A phenylalanine on a strand of the target, a lipocalin-like domain-containing protein from Bacteroidota, offers its ring to a nanobody. Two tyrosines lie on the same face, with charged residues around them. All structures and outcomes here come from computation, and no affinity has been measured.

Target sequence: MEVYQNLLEGIQGKWNCTKAINQYSDQSLNIEFSLLISENLISRSGQGDQYWPSISNFELVGSIKDGYFYREDGCFLQVKSLTENQMVIELSHKSSEGQLIINNFTFTRDRE

Starting nanobody: EVQLVESGGGLVQAGGSLRLSCVASGINIENSVMAWYRQPPGNERDWVATIYDVIAPYADSVKGRFTVSRDNAKNTLYLQMNSLEPEDTATYYCWDKDNKIWGQGTLVTVSS

Co-folded model of the target and the binder:
């Protein structure tokens, strides 16, 4: 219960992406964007619409301790790490060719 | 009418394997978010695994031992369970997120 509340509370707020890489190739996606997470909504400002919709809902999948969330457009998110000022999200989605694509996004909290 | 029917449960020794099946009717599982849950005796249902297309997150307690898959031609969801432990003893349920429908469950008993 407290773990669930701490994770959901911890991801709230504005986050600037500082690193975005493909898990297999380690290639940078070279995109600049921010996320605003508010309750069950994620909003994107900036580039990267093919990975992050301008706005989307998400919901917990299974146990909060595993850190998985389903995003309403059919992607899965895992919060890989979370500190006061840094968050790493693993995003799993399907390419237009039907292949599993996994990208890792590193964020720094925007204190404004 | 949407129905989910699980089968494949039984008694198995620790270290053994079982494959559970969930036959769906009234929906096309190819485009659905499907999941396995389990309810240990005297406890609440716990999430085991989810599958959507090629994306399949797992609970940490089963990761590496369990594999969820599906056969679209048979409209059937599978759970392959390897390296079973007594703590895996539970009634296993399949679940269809979009219709919020559960199957009746199939009992897995793992003896030491």

Numbering is sequential along each chain, not by an antibody scheme. Initially, the nanobody's CDR2 surrounds that phenylalanine, target F76, while its framework W47 rests on target V61, G62, D66 and Y68. Every swap is made in the nanobody and compared with the reference, the best design so far.

## Trial 1: I55W, K97Q

In CDR2, I55 packs against target F76, S92 and H93. In CDR3, K97 forms a salt bridge with target E59 and touches Y70. The variant is predicted to bind about as well, so the reference stays.

W55 contacts target Y68 and F76, while Q97 hydrogen-bonds to target E59 and the L60 backbone. Nanobody K100 now pairs with E59, so gains may offset losses.

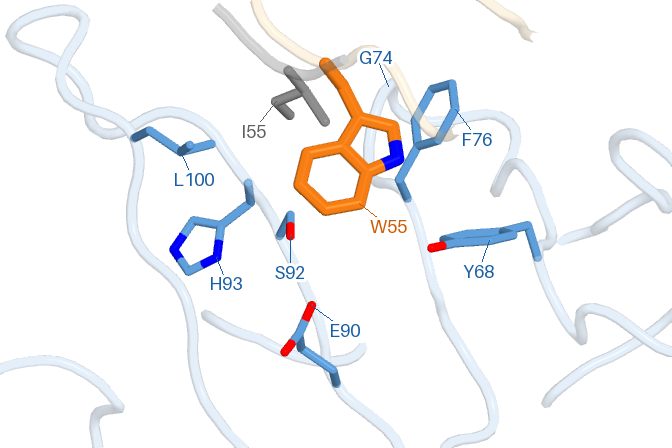
I55W near target Y68, F76 and H93, with the old side chain gray, the new one orange and target residues blue. The close-ups each come from a single predicted structure, whose polar contacts are dashed; some don't hold up in repeat predictions, and the text doesn't count them.

## Trial 2: D53G, V54T, Y58L, A59P

Within CDR2, D53 pairs with target K94, and V54 contacts K94 and L100. Y58 and A59 only graze target Y68 and D66, respectively. Modelled binding is weaker than the reference's.

The variant has no reliable placement. Losing the charge pair and making position 54 more polar could both contribute.

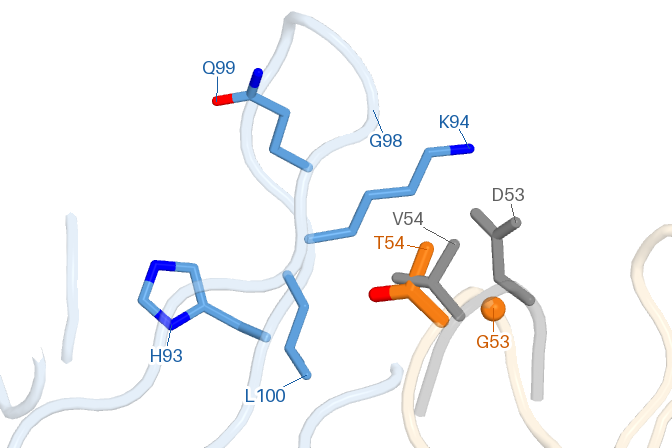
V54T and D53G near target K94 and L100, overlaid on the reference pose.

## Trial 3: A59V, K97H

A59 sits at the margin by target D66, while K97 meets target E59 and Y70. These swaps are predicted to spare affinity, and the reference stands.

The new contacts are uncertain. Still, two trials have now replaced K97 without evident cost, suggesting that its salt bridge is dispensable.

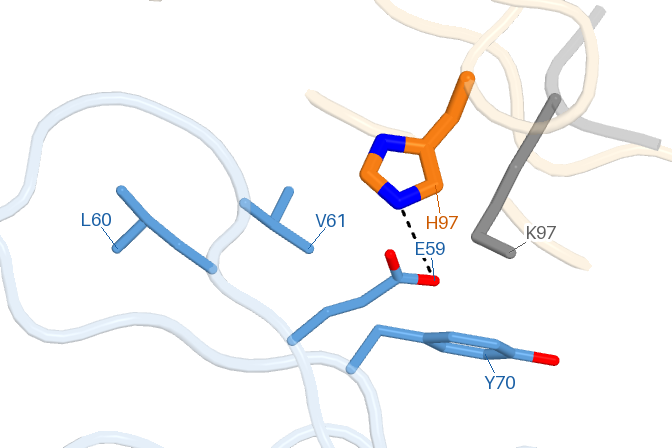
K97H near target E59, V61 and Y70.

## Trial 4: T50E, Y52L, D53F

In CDR2, T50 touches target F76, Y52 lies against G74 and F76, and D53 pairs with K94. Together, the swaps weaken predicted affinity.

No dependable pose emerges. A carboxylate beside the target's F76 ring may be costly to strip of water, though the other swaps could be responsible.

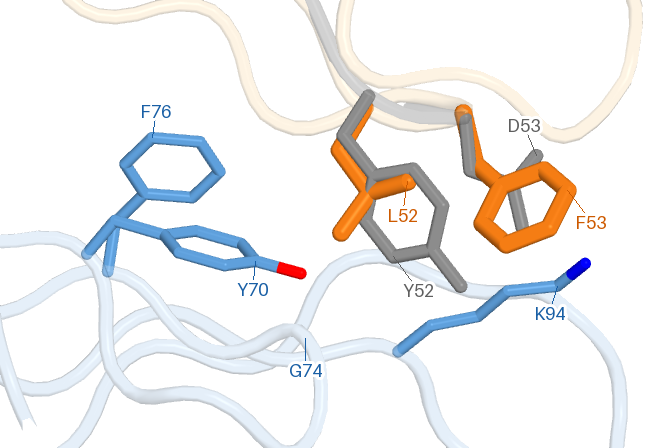
D53F and Y52L near target F76 and K94, overlaid on the reference pose.

## Trial 5: Y52F, P57T

Y52 covers target G74 and F76, and CDR2's P57 rests against target Y68 and F76. This variant is expected to bind worse.

Its placement is unresolved. Proline restrains the backbone and packs well on aromatic rings, so its loss may matter, but the tyrosine's hydroxyl disappears too.

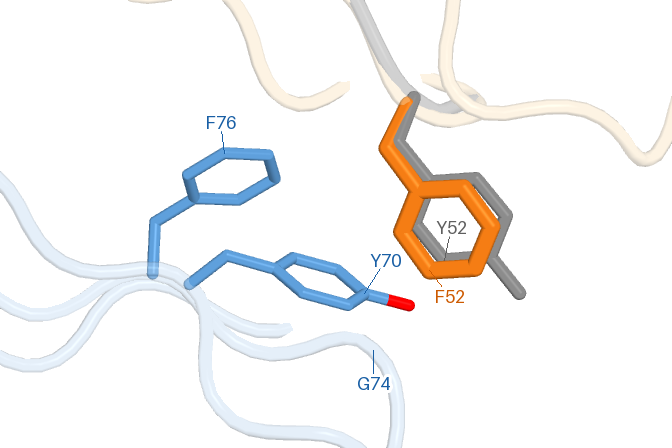
Y52F near target Y70, G74 and F76, overlaid on the reference pose.

## Trial 6: V33T, Y52H, A59G

CDR1's V33 contacts target Y70, Y52 contacts G74 and F76, and A59 brushes D66. The variant is predicted to bind about as strongly as the reference, which remains in place.

T33 hardly reaches target Y70, H52 retains F76, and G59 stays marginal. Apparently the contacts given up contribute little.

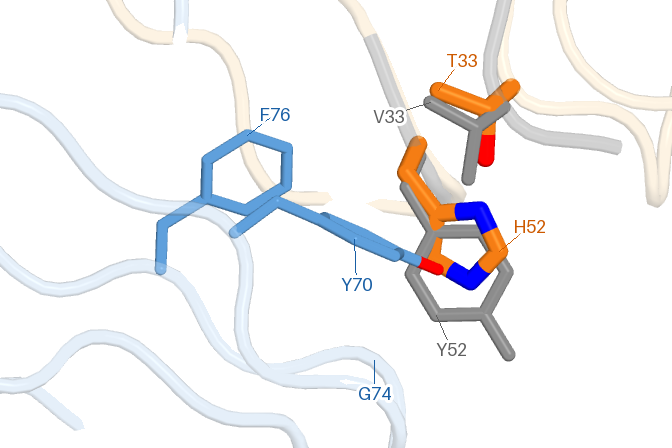
Y52H and V33T near target Y70, G74 and F76.

## Trial 7: Y52N, P57A, Y58W, A59D

Y52 and P57 share target F76 and also touch G74 and Y68, respectively. Y58 and A59 are peripheral. The swaps compromise computed affinity.

The pose is uncertain. Smaller side chains at 52 and 57 might uncover target F76, and D59 could repel target D66.

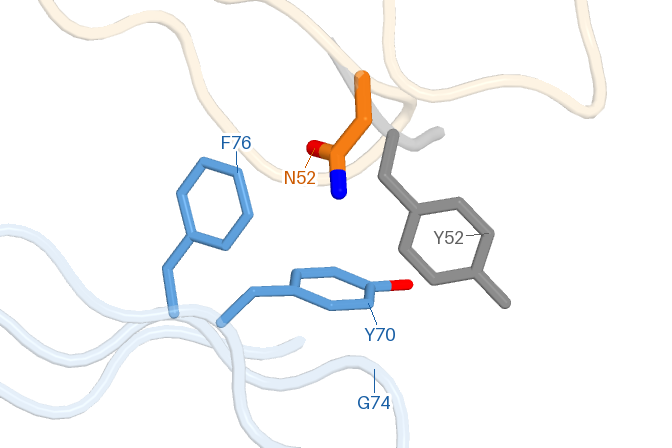
Y52N near target Y70, G74 and F76, overlaid on the reference pose.

## Trial 8: Y52K, D53E

Y52 leans on target G74 and F76, beside the salt bridge from D53 to target K94. The pair improves predicted affinity and becomes the reference.

K52 keeps both contacts and adds target Y70, while E53 preserves the bridge. Lysine's long, flexible chain can lie along aromatic rings, a plausible benefit, although neither swap is tested alone.

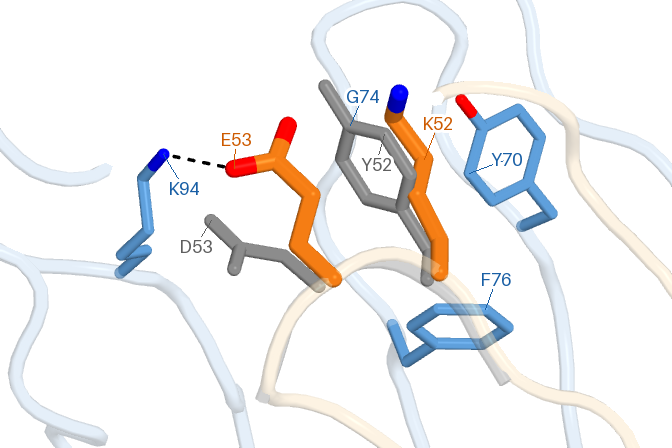
Y52K and D53E near target Y70, F76 and K94.

## Trial 9: V33F, E53Q, V54P

V33 touches target Y70, E53 pairs with K94, and V54 contacts K94 and L100. The variant is predicted to bind better, and all three swaps carry forward.

F33 spans target Y70 and F76, and P54 keeps the valine's partners. Q53 gives up the salt bridge, so broader aromatic packing may outweigh that loss.

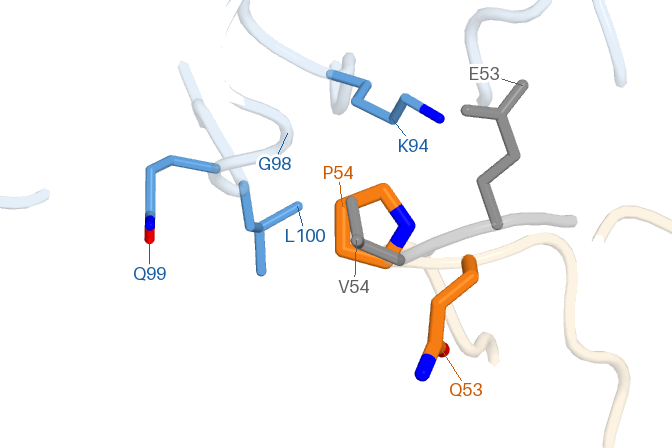
V54P and E53Q near target K94 and L100.

## Trial 10: K52Y, P54E, P57A, K97G

K52 lies on target Y70 and F76, P54 on K94 and L100, and P57 on Y68 and F76. K97 pairs with target E59. Modelled binding falls far below the reference's.

No trustworthy pose remains. The swaps disturb much of the interface and remove two prolines, possibly loosening CDR2.

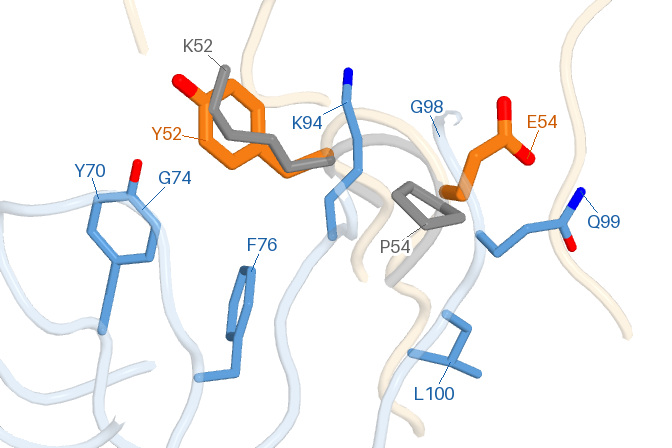
K52Y and P54E near target Y70, F76, K94 and L100, overlaid on the reference pose.

## Trial 11: F33A, T50E, K52P, Y58H

F33 and K52 both cover target Y70 and F76, T50 touches V61 and F76, and Y58 skims Y68. These swaps sharply reduce predicted affinity.

The complex cannot be modelled confidently. Shortening two side chains while introducing an acid probably spoils the fit around the target's rings.

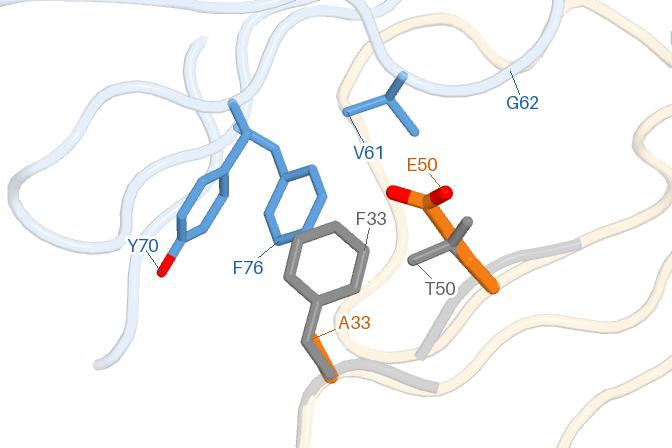
T50E and F33A near target V61, Y70 and F76, overlaid on the reference pose.

## Trial 12: N28I, F33M, Q53D, P54V

CDR1's N28 has no persistent partner. F33 contacts target Y70 and F76, Q53 grazes K94, and P54 meets K94 and L100. Predicted affinity improves, making this the new reference.

M33 keeps both rings, and D53 restores the salt bridge. V54 touches target K94, while nanobody I55 picks up target L100. I28 makes no steady contact. Recovering the charge pair while retaining the packing may explain the gain.

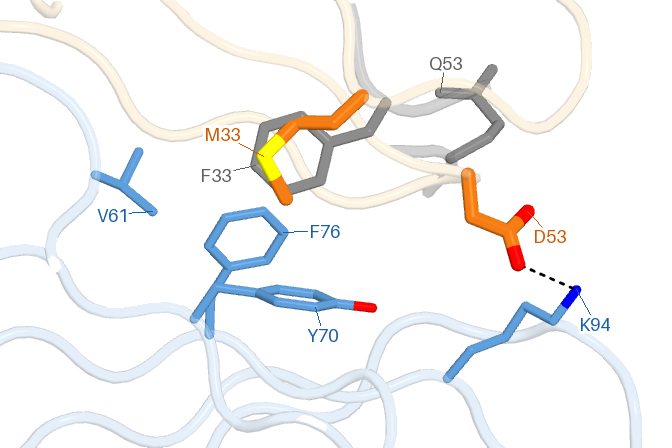
F33M and Q53D near target Y70, F76 and K94.

## Trial 13: S32Y, M33Y, I55F, A56R

S32 in CDR1 and A56 in CDR2 lack steady contacts. M33 covers target Y70 and F76, and I55 fits against F76, S92, H93 and L100. The variant is expected to bind worse.

Y33 and F55 keep those partners, and Y32 and R56 find none. However, K52 loses target Y70 and T50 loses target V61, so the new rings may displace their neighbors.

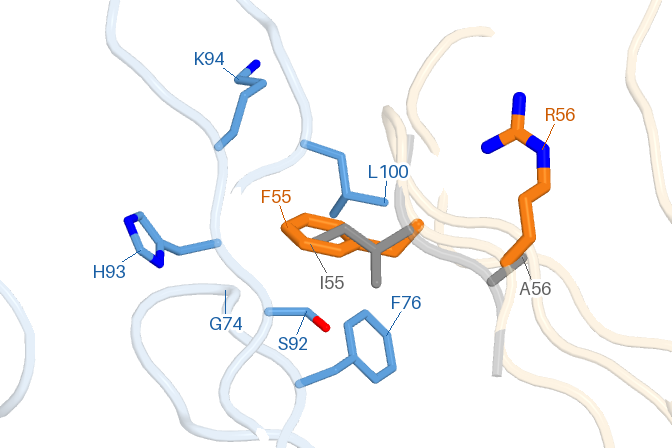
I55F and A56R near target F76, S92, H93 and L100.

## Trial 14: M33Y, D53N, I55A

M33 contacts target Y70 and F76, D53 pairs with K94, and I55 spans F76, S92, H93 and L100. Computed binding is much weaker than the reference's.

Y33 retains both rings, but N53 touches target K94 without a salt bridge, and A55 reaches only F76. Since an earlier variant improved without that bridge, lost packing at 55 may be the larger cost.

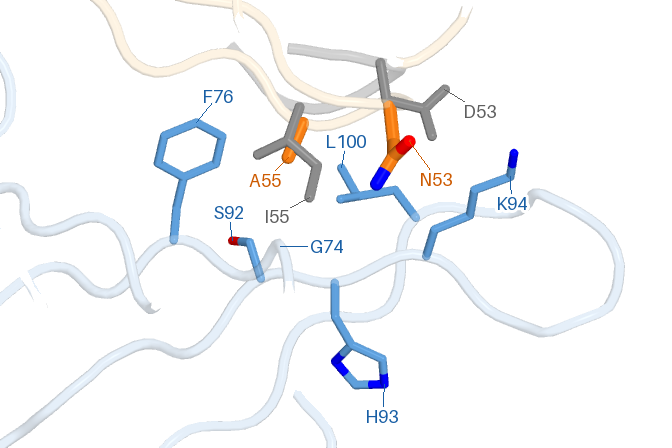
I55A and D53N near target F76, H93, K94 and L100.

## Trial 15: T50E, D53P, P57S, Y58V

T50 touches target V61, D53 pairs with K94, P57 rests on Y68 and F76, and Y58 brushes Y68. The swaps severely compromise predicted affinity.

The placement is again unreliable. Every variant with E50 or without P57 has fared worse, which casts suspicion on both changes without isolating either.

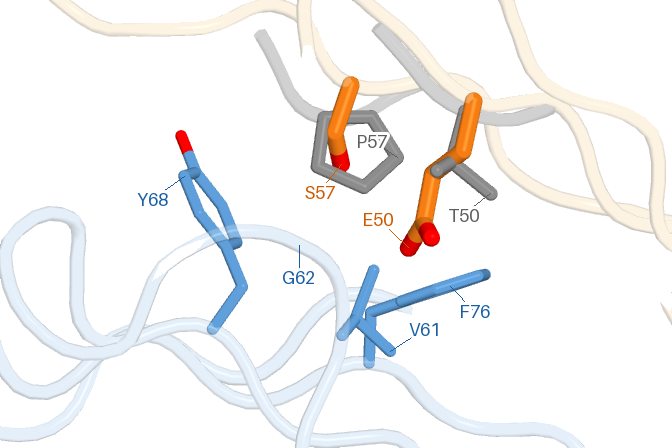
T50E and P57S near target V61, Y68 and F76, overlaid on the reference pose.

## Trial 16: K52Y, D53E, A59L

K52 lies across target Y70 and F76, D53 pairs with K94, and A59 grazes D66. The combination greatly weakens predicted affinity.

Y52 contacts target G74 and F76 but misses Y70. E53 keeps the bridge, and L59 stays marginal. Nanobody T50 loses target V61, and nanobody D60 loses its backbone hydrogen bond to target D66. Because E53 also appeared in an improved design, losing the lysine is a likelier cause, though L59 may contribute.

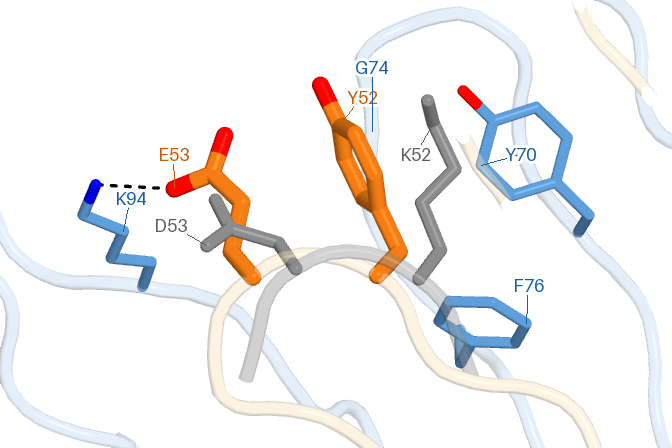
K52Y and D53E near target Y70, F76 and K94.

## What the target wants

The best design comes from trial 12 and differs from the start by N28I, V33M and Y52K. It is predicted to bind far better than the starting nanobody, with moderate confidence in the modelled interface.

Final nanobody: EVQLVESGGGLVQAGGSLRLSCVASGIIIENSMMAWYRQPPGNERDWVATIKDVIAPYADSVKGRFTVSRDNAKNTLYLQMNSLEPEDTATYYCWDKDNKIWGQGTLVTVSS

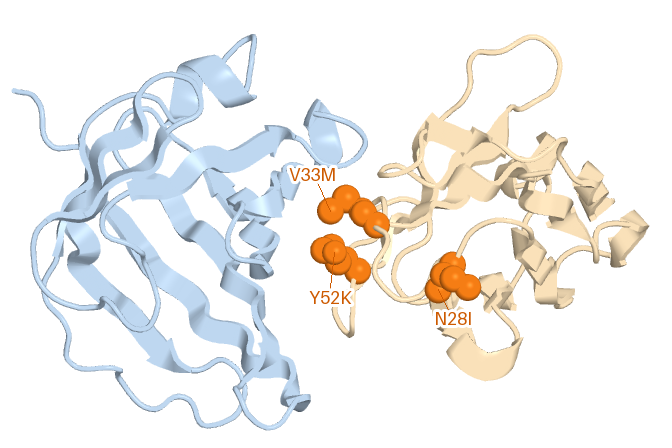
The final complex, with the target pale blue, the nanobody pale orange and the changed side chains as orange spheres.

The predictions favor covering the target's aromatic patch. They prefer methionine or phenylalanine at nanobody position 33 and lysine at 52, each spanning target Y70 and F76. Isoleucine suits 55, against target F76, S92, H93 and L100, and proline suits 57, against Y68 and F76. Framework W47 also packs on the target but is never varied.

At the edge, the predictions favor aspartate at nanobody 53, facing target K94, beside valine or proline at 54, although that salt bridge appears optional. They argue against an acid at 50, tyrosine at 33 or 52, alanine at 55 and replacing P57. Since every trial combines swaps, these single-position preferences remain inferences.